Changing an antibody Fv against ketopantoate reductase

The target is ketopantoate reductase PanE/ApbA from Lactobacillales, possibly a single domain of it. All structures and binding outcomes here are computed predictions, not measurements.

Target sequence: MRTLSYTVLGSGAMGLRFGLLLKEHLKAQVDFIDTWQEQVDTIQKQGDVYQSRDGKNRHLVPIDIYLPENYSGKPDVLIIFDK

Starting design: VH: EVKLEESGGGLVQPGRSMKLSCVASGFSISKGWMNWVRQSPEKGLEWIAQILTKSRKYETYYSDSVKGRFTISRDDSKSSVYLQMKNLRSEDMGIYYCTWTRLGESNWGQGTSVTVSS VL: DVVMTQTPLSLPVSLGDQASISCRSSQSLDYNYFGAFLHWYLQKPGQSPKLLIHRVDVRQSGVPDRFSGSGSGTDFTLKISRVEAEDLGVYFCSQDTHKPDTFGGGTKLELK

This is the structural model for those sequences.
Amino acid sequence: MRTLSYTVLGSGAMGLRFGLLLKEHLKAQVDFIDTWQEQVDTIQKQGDVYQSRDGKNRHLVPIDIYLPENYSGKPDVLIIFDK
Amino acid sequence: EVKLEESGGGLVQPGRSMKLSCVASGFSISKGWMNWVRQSPEKGLEWIAQILTKSRKYETYYSDSVKGRFTISRDDSKSSVYLQMKNLRSEDMGIYYCTWTRLGESNWGQGTSVTVSS
Amino acid sequence: DVVMTQTPLSLPVSLGDQASISCRSSQSLDYNYFGAFLHWYLQKPGQSPKLLIHRVDVRQSGVPDRFSGSGSGTDFTLKISRVEAEDLGVYFCSQDTHKPDTFGGGTKLELK
Repeated sequence: MRTLSYTVLGSGAMGLRFGLLLKEHLKAQVDFIDTWQEQVDTIQKQGDVYQSRDGKNRHLVPIDIYLPENYSGKPDVLIIFDK
Repeated sequence: EVKLEESGGGLVQPGRSMKLSCVASGFSISKGWMNWVRQSPEKGLEWIAQILTKSRKYETYYSDSVKGRFTISRDDSKSSVYLQMKNLRSEDMGIYYCTWTRLGESNWGQGTSVTVSS
Repeated sequence: DVVMTQTPLSLPVSLGDQASISCRSSQSLDYNYFGAFLHWYLQKPGQSPKLLIHRVDVRQSGVPDRFSGSGSGTDFTLKISRVEAEDLGVYFCSQDTHKPDTFGGGTKLELK
């Protein structure tokens, strides 16, 4: 059975959280796209931190994020988070 | 083993030029932001210059203290980063570190010493 | 530029002591829902700085759990629960919430 690939449009709090849950729990391949250059830069530099619901597990999570002009993927699932 | 190694430092007279090199081994620099940071007794750690990735068109940024005198560049195919320093001043003296930053990780080289003396 | 002030400048300890190092910034380091981009480095004698803690409290790989960070806004603390000989050196805080990136002046952790 093939693992689905996801592309998430939007890297606000909800978009990042949803994509991290896909990576952590489904072991999915997840890419993020955002038009907001400052946000893309911030995440590419800083990464993101996964935190479990009980708050006991915090760790850095690799994030694949792109401006639209730098993305050439063809995902199985496209998810859109509005600002 | 992951490593950044600076070279090219040494003694230089005020007003002269010097070029520093930094070579990475054991990892790819291509998706990370590269910086130069210097350390001196007088000013401590001081960020100097930054060059972004290919996807950010290798855009560069400089501290005000070096803007117009220093040029950062990179060659990802050679795993290398450079700092061209022109019109050196006594306040530029210090240990220069090459750094790589990506996704919350940071690699620093061992540093190369720059001494500016008349 | 954001000024980063560390206290104390020197922290003499005995092995096994708890150590606490303060870092205060001239502006809030909080960056929207990410929290603060405040980081801690350790520079051992004769070595370059090494990143110890990212974003206030996230330990880098290989950093023992006796190191912990806390704080928000303008006030941050690094704690070492039981100092070991390998922990001696100079600790720096840094911020990259605001351009340019700036560093604290350092705190030297040394034996009494």

H: and L: mark the binder's heavy and light chains, numbered sequentially; unprefixed residues are the target's.

The starting design sits on the helix spanning Q37 to Q46. H:R56 in CDR-H2 pairs with D41, while CDR-H3 and the acidic L:D96 and L:D101 of CDR-L3 surround K45. Aromatic residues of CDR-L1 cover the helix and reach S11 to L16, and CDR-L2 meets the strands carrying D48 and R58. This is the first baseline, the design each trial alters and is compared with.

1. Problem: Do R to L at position H:56, G to H at H:104, F to T at L:34 and D to E at L:96 improve predicted binding, or are they a liability? Solution: They are a severe liability, with no reliable pose. The changes disturb salt bridges to D41 and K45, a backbone bond to K45 and aromatic packing around L16, so blame cannot be assigned.

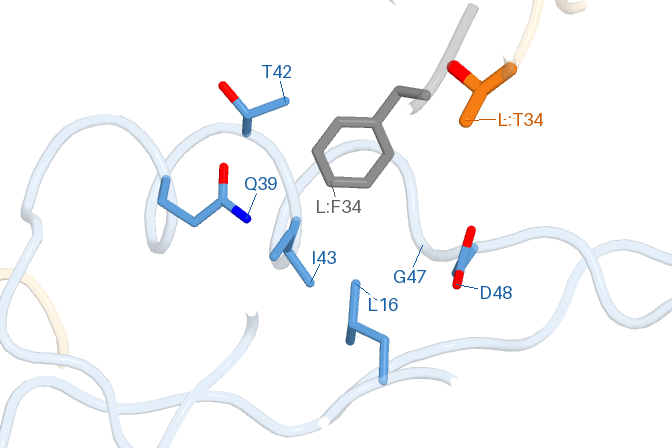
F to T at L:34 near L16, Q39, T42 and I43, with old side chains gray, new ones orange and target residues blue. Throughout, dashed lines are the polar contacts of just the one model drawn; the description keeps to bonds found in a majority of the models.

2. Problem: Rank R to F at position H:102, Y to F at L:33, F to E at L:37 and H to Y at L:39 against the baseline: which is predicted to bind more strongly? Solution: The baseline, by far; the variant cannot be placed confidently. Losing the L:Y33 hydroxyl may break hydrogen bonds to S11 or Q39, and a charge may suit the packing site of L:F37 poorly.

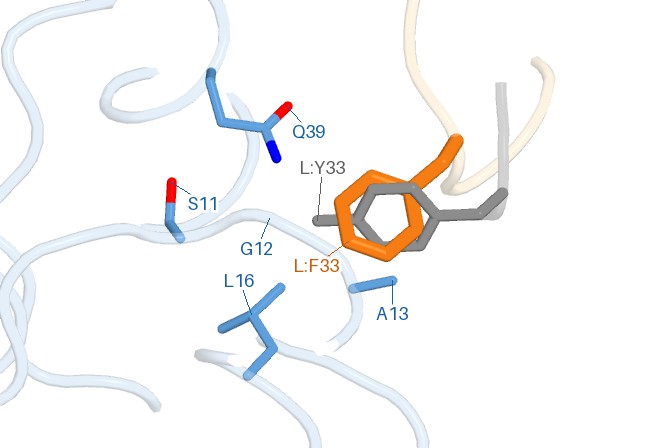
Y to F at L:33 near S11, G12, A13, L16 and Q39.

3. Problem: Is predicted binding enhanced by R to S at position H:56, L to T at H:103, Y to T at L:31 and F to W at L:34? Solution: No, diminished. H:S56 trades the D41 salt bridge for hydrogen bonds, H:T103 stops packing on Q44 and I63, and L:T31 loses hold of E38 and T42. L:W34 keeps most of its packing, but neighboring L:Y33 loses its hydrogen bonds.

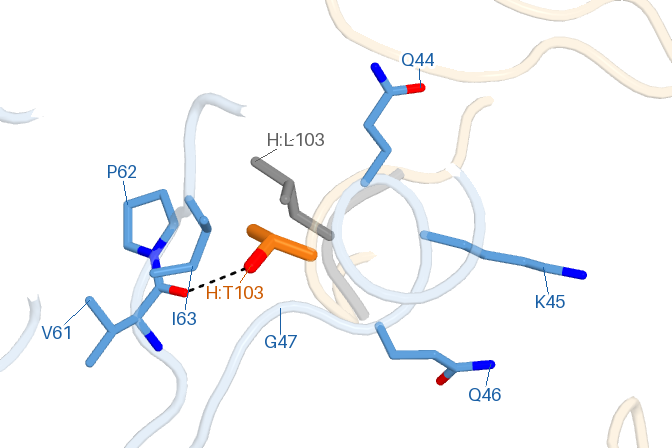
L to T at H:103 near Q44, K45, G47, P62 and I63.

4. Problem: Is the modelled interaction likely to be reinforced by R to D at position L:55? Solution: No, likely badly undermined, and the pose becomes uncertain. This CDR-L2 arginine pairs with D48, bonds to the G47 backbone and packs on V49. Aspartate is shorter and probably repels D48.

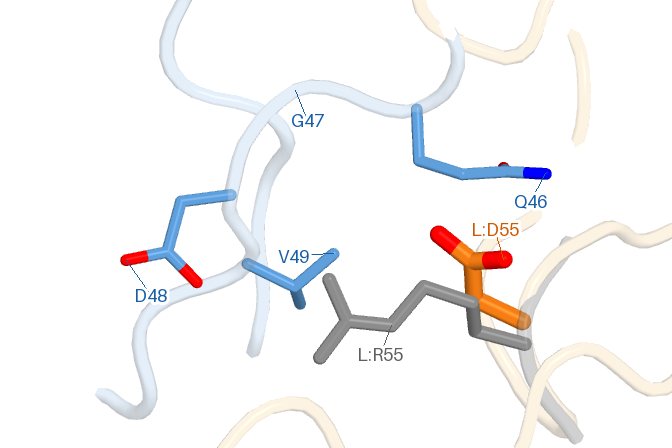
R to D at L:55 near G47, D48 and V49.

5. Problem: Does L to F at position H:103 improve predicted binding, or is it a liability? Solution: Neither; it's neutral. At this CDR-H3 site, phenylalanine keeps leucine's backbone bonds to Q44 and K45 and packs on the same residues. Extra bulk apparently adds little.

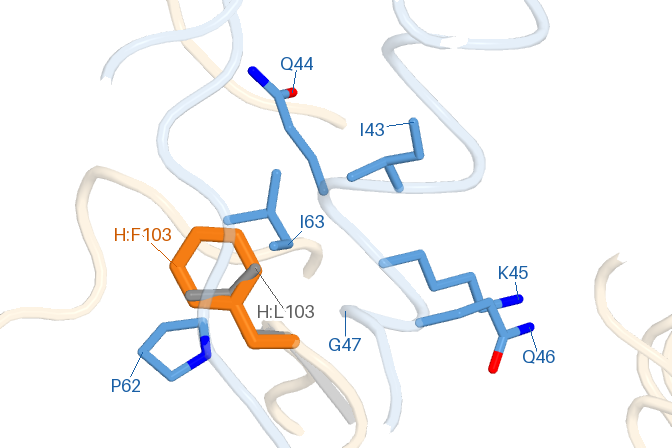
L to F at H:103 near Q44, K45, G47, P62 and I63.

6. Problem: Rank R to Y at position H:56, Y to L at L:33, F to Y at L:34 and R to M at L:55 against the baseline: which is predicted to bind more strongly? Solution: The baseline, by a wide margin; the variant finds no dependable pose. Removing the arginines that pair with D41 and D48 is a plausible cause, though the CDR-L1 changes may contribute.

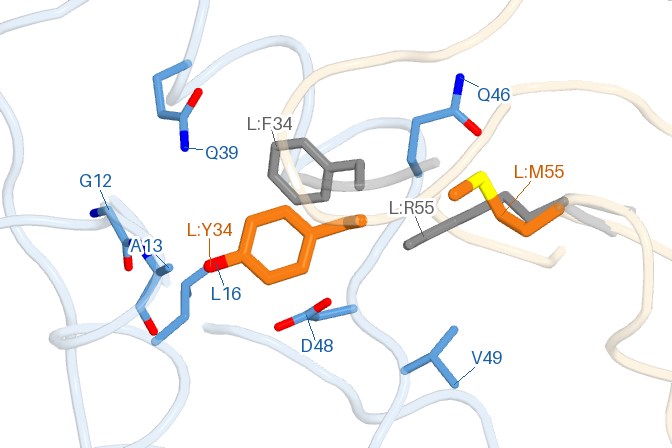
F to Y at L:34 and R to M at L:55, laid onto the baseline's pose near L16, Q39, D48 and V49.

7. Problem: Is predicted binding enhanced by S to R at position H:55? Solution: No, diminished. This CDR-H2 serine only grazes N70, and arginine merely brushes Y66 and N70. The contacts do not explain the loss.

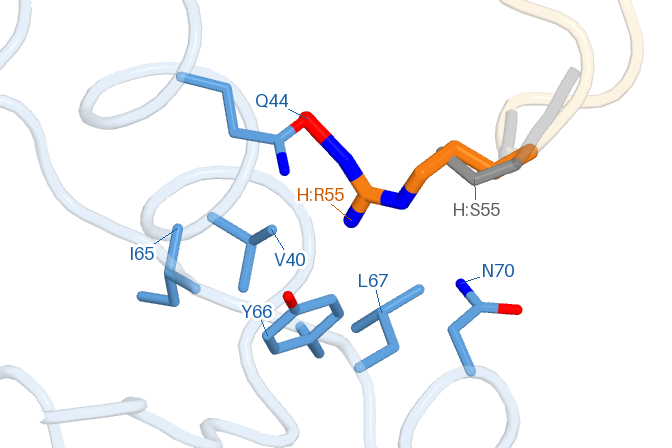
S to R at H:55 near Y66 and N70.

8. Problem: Is the modelled interaction likely to be reinforced by F to V at position L:37? Solution: No, likely undermined. Valine still packs on Q46 but no longer on T42, suggesting that the ring's reach matters. Nearby, L:Y31 gives up its E38 hydrogen bond, and new CDR-L1 bonds to Q39 and T42 evidently do not compensate.

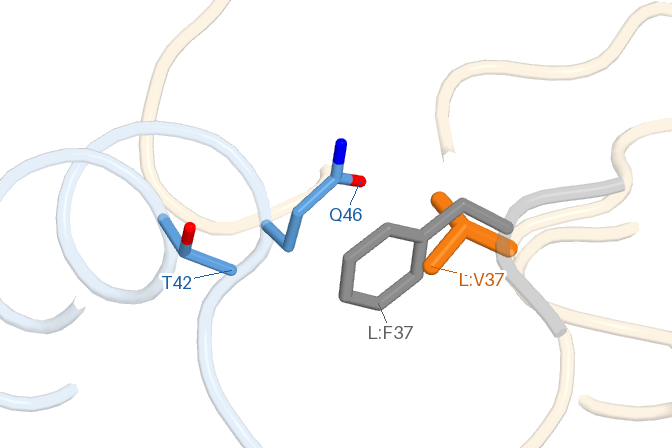
F to V at L:37 near T42 and Q46.

9. Problem: Does L to N at position H:103 improve predicted binding, or is it a liability? Solution: It improves binding, and this variant becomes the baseline. Asparagine keeps the backbone bonds and the packing on G47, P62 and I63, though not on Q44. Its amide adds a hydrogen bond to the I63 backbone, which probably helps.

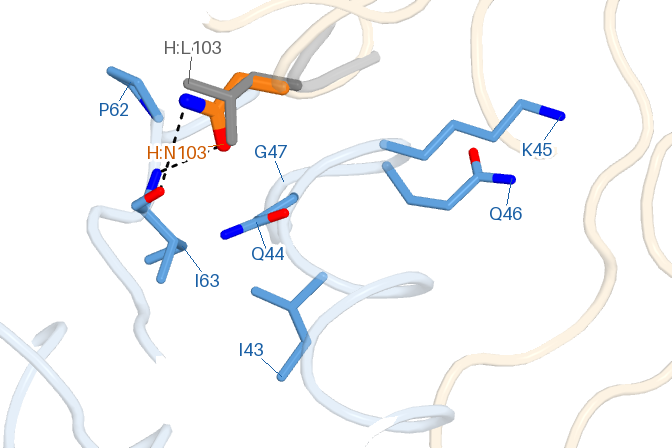
L to N at H:103 near Q44, K45, G47, P62 and I63.

10. Problem: Rank T to I at position H:101 against the baseline: which is predicted to bind more strongly? Solution: Neither; they look equivalent, so threonine stays. Both branched side chains pack on K45 from CDR-H3, and the hydroxyl seems dispensable.

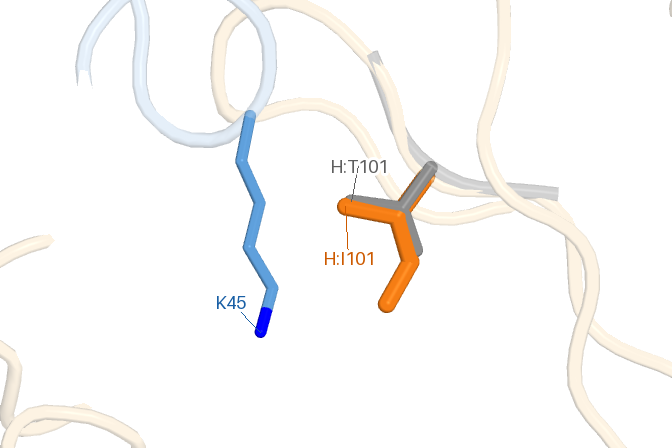
T to I at H:101 near K45.

11. Problem: Is predicted binding enhanced by G to L at position H:104, Y to F at L:31, Y to A at L:33 and F to L at L:34? Solution: No, greatly diminished, with no trustworthy pose. CDR-L1 loses hydroxyls and rings that engage E38, Q39 and L16. Leucine may also crowd the spot where H:G104 bonds to the K45 and Q46 backbone.

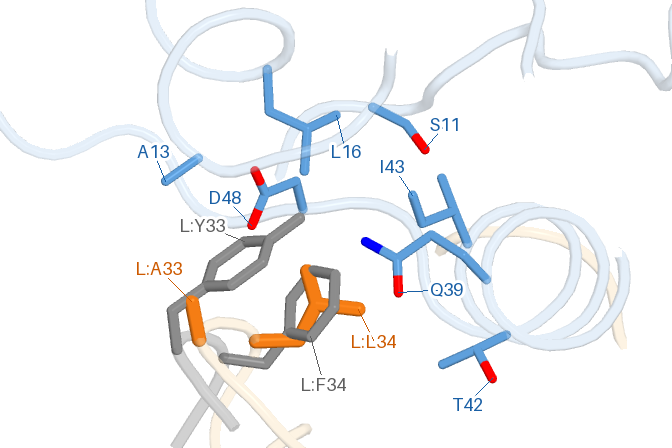
F to L at L:34 and Y to A at L:33 near S11, A13, L16 and Q39.

12. Problem: Is the modelled interaction likely to be reinforced by K to S at position L:99? Solution: No, likely left as is, and the baseline stands. Neither residue at this CDR-L3 position touches the target steadily.

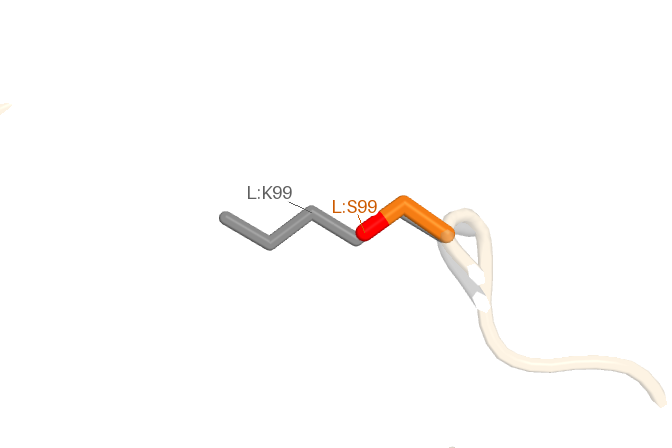
K to S at L:99, with no target residue close enough to draw.

13. Problem: Do R to N at position H:56, N to G at H:103, G to R at H:104 and Y to F at L:31 improve predicted binding, or are they a liability? Solution: They are a major liability. The D41 salt bridge goes, as do the hydrogen bonds from H:103 to Q44 and I63 and from L:31 to E38. H:R104 packs on L60 but loses glycine's backbone bonds. Any of these losses could matter.

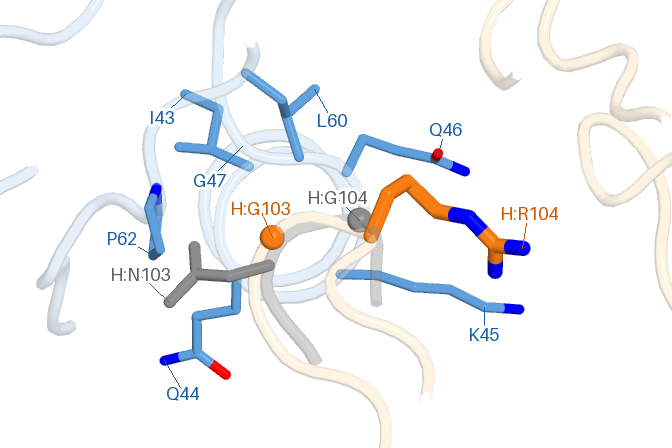
N to G at H:103 and G to R at H:104 near Q44, K45, Q46, L60 and I63.

14. Problem: Rank S to T at position H:28 against the baseline: which is predicted to bind more strongly? Solution: Neither; they look alike, so serine stays. This CDR-H1 position makes no lasting target contact either way.

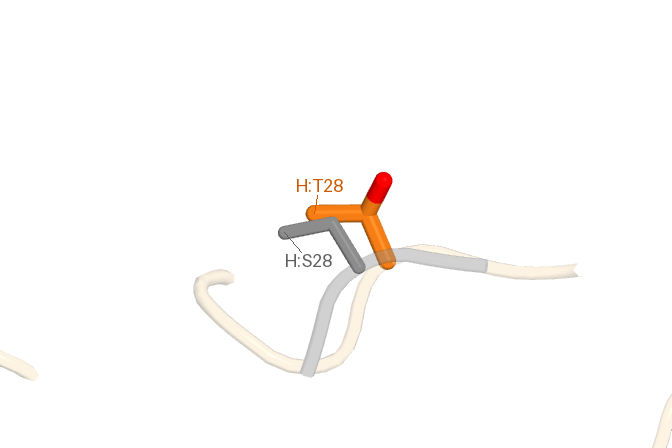
S to T at H:28, with no target residue close enough to draw.

15. Problem: Is predicted binding enhanced by N to D at position H:103, Y to T at L:31, F to L at L:34 and V to L at L:58? Solution: No, diminished. H:D103 keeps its hydrogen bonds but stops packing on G47 and I63. L:T31 and L:L34 largely lose the contacts of the rings they replace, while L:L58 still packs on V49 and L60. Thinner packing is a plausible shared cause.

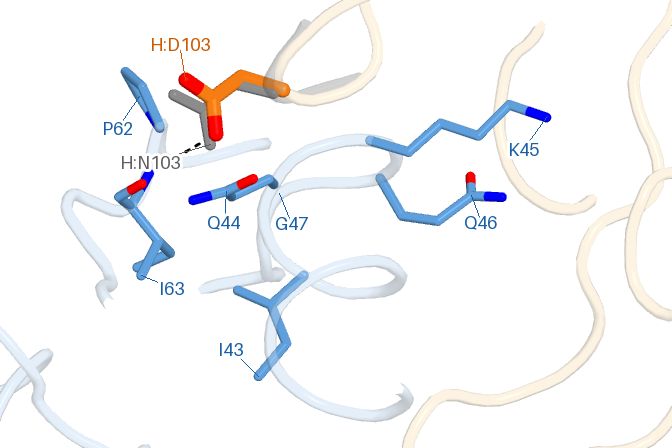
N to D at H:103 near Q44, K45, G47, P62 and I63.

16. Problem: Is the modelled interaction likely to be reinforced by N to S at position H:103? Solution: No, likely undermined. Serine still bonds to the I63 backbone but loses packing on G47 and I63, and H:G104 loses its Q46 bond. Asparagine's advantage therefore seems to need both hydrogen bonding and sufficient size.

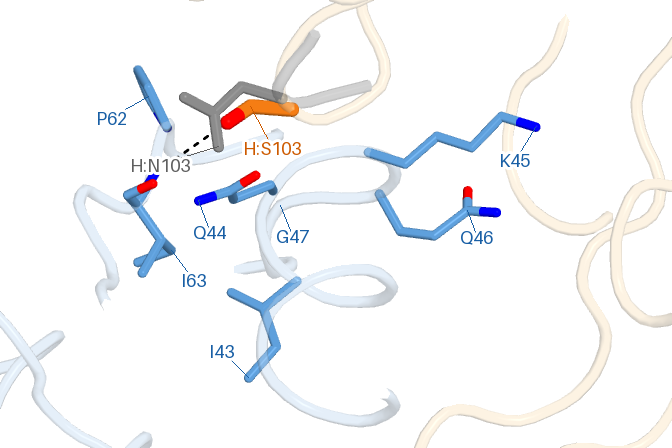
N to S at H:103 near Q44, K45, G47, P62 and I63.

17. Problem: Does R to M at position H:56 improve predicted binding, or is it a liability? Solution: It's a serious liability. Methionine packs on D41 and Q44 but leaves Q37 and cannot form the D41 salt bridge. Since this change comes alone and keeps a long side chain, it points to the importance of the charge.

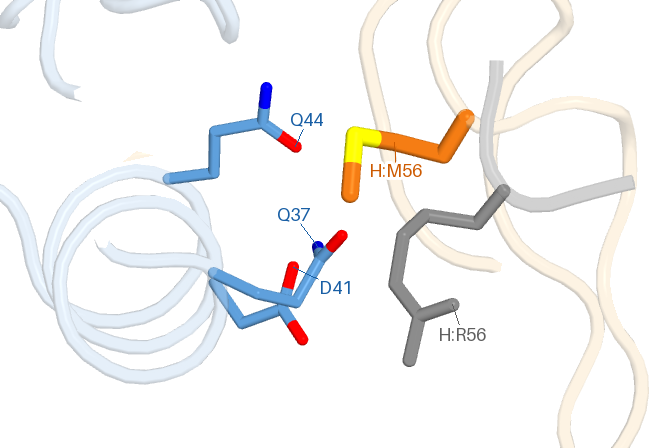
R to M at H:56 near Q37, D41 and Q44.

18. Problem: Rank T to I at position H:101, R to G at H:102, E to K at H:105 and Q to M at L:60 against the baseline: which is predicted to bind more strongly? Solution: The variant appears stronger and becomes the baseline. In CDR-L2, hydrophobic L:M60 packs on the target's L60, which glutamine only grazed, and L:F34 regains T42. H:G102 gives up a salt bridge to D64, H:K105 hardly touches the target, and H:I101 still packs on K45. That isoleucine was neutral alone, so the other changes probably contribute, but none can be credited individually.

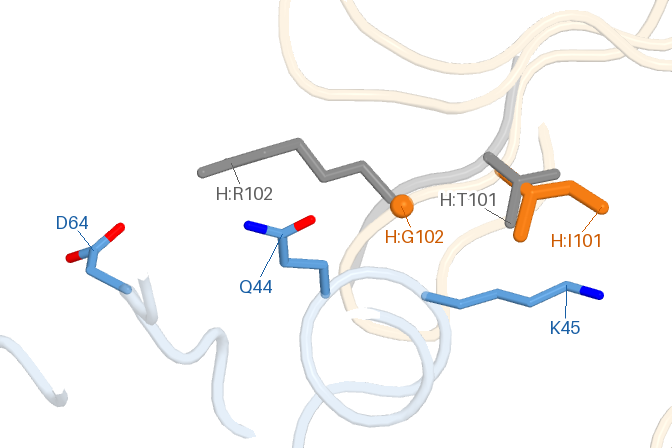
R to G at H:102 and T to I at H:101 near Q44, K45 and D64.

The best design combines the changes of trials 9 and 18. It is predicted to bind far better than the start, with moderate confidence in the interface.

Final design: VH: EVKLEESGGGLVQPGRSMKLSCVASGFSISKGWMNWVRQSPEKGLEWIAQILTKSRKYETYYSDSVKGRFTISRDDSKSSVYLQMKNLRSEDMGIYYCTWIGNGKSNWGQGTSVTVSS VL: DVVMTQTPLSLPVSLGDQASISCRSSQSLDYNYFGAFLHWYLQKPGQSPKLLIHRVDVRMSGVPDRFSGSGSGTDFTLKISRVEAEDLGVYFCSQDTHKPDTFGGGTKLELK

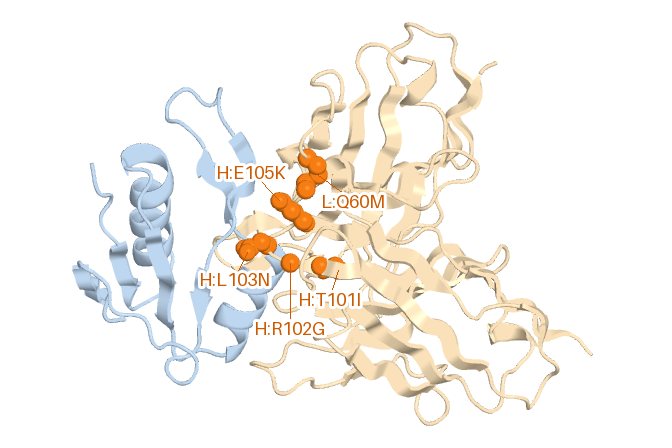
The whole final complex, with the target pale blue, the binder pale orange and side chains differing from the start as orange spheres.

The predictions favor arginine at H:56 and L:55, facing D41 and D48. At H:103 they favor asparagine, which packs against G47, P62 and I63 while bonding to the I63 backbone. They also favor phenylalanine at L:37, spanning T42 and Q46.

Evidence from grouped changes is less certain, but supports keeping L:Y31, L:Y33 and L:F34 on the helical surface and glycine at H:104. L:D96 and L:D101 pair with K45 in both the starting and final designs, though neither is tested alone. Methionine at L:60 may add useful packing, while H:28, H:101 and L:99 tolerate the changes tried.

The predictions argue against removing or reversing the charges facing D41 and D48, shrinking H:N103 or the CDR-L1 rings, and placing arginine at H:55.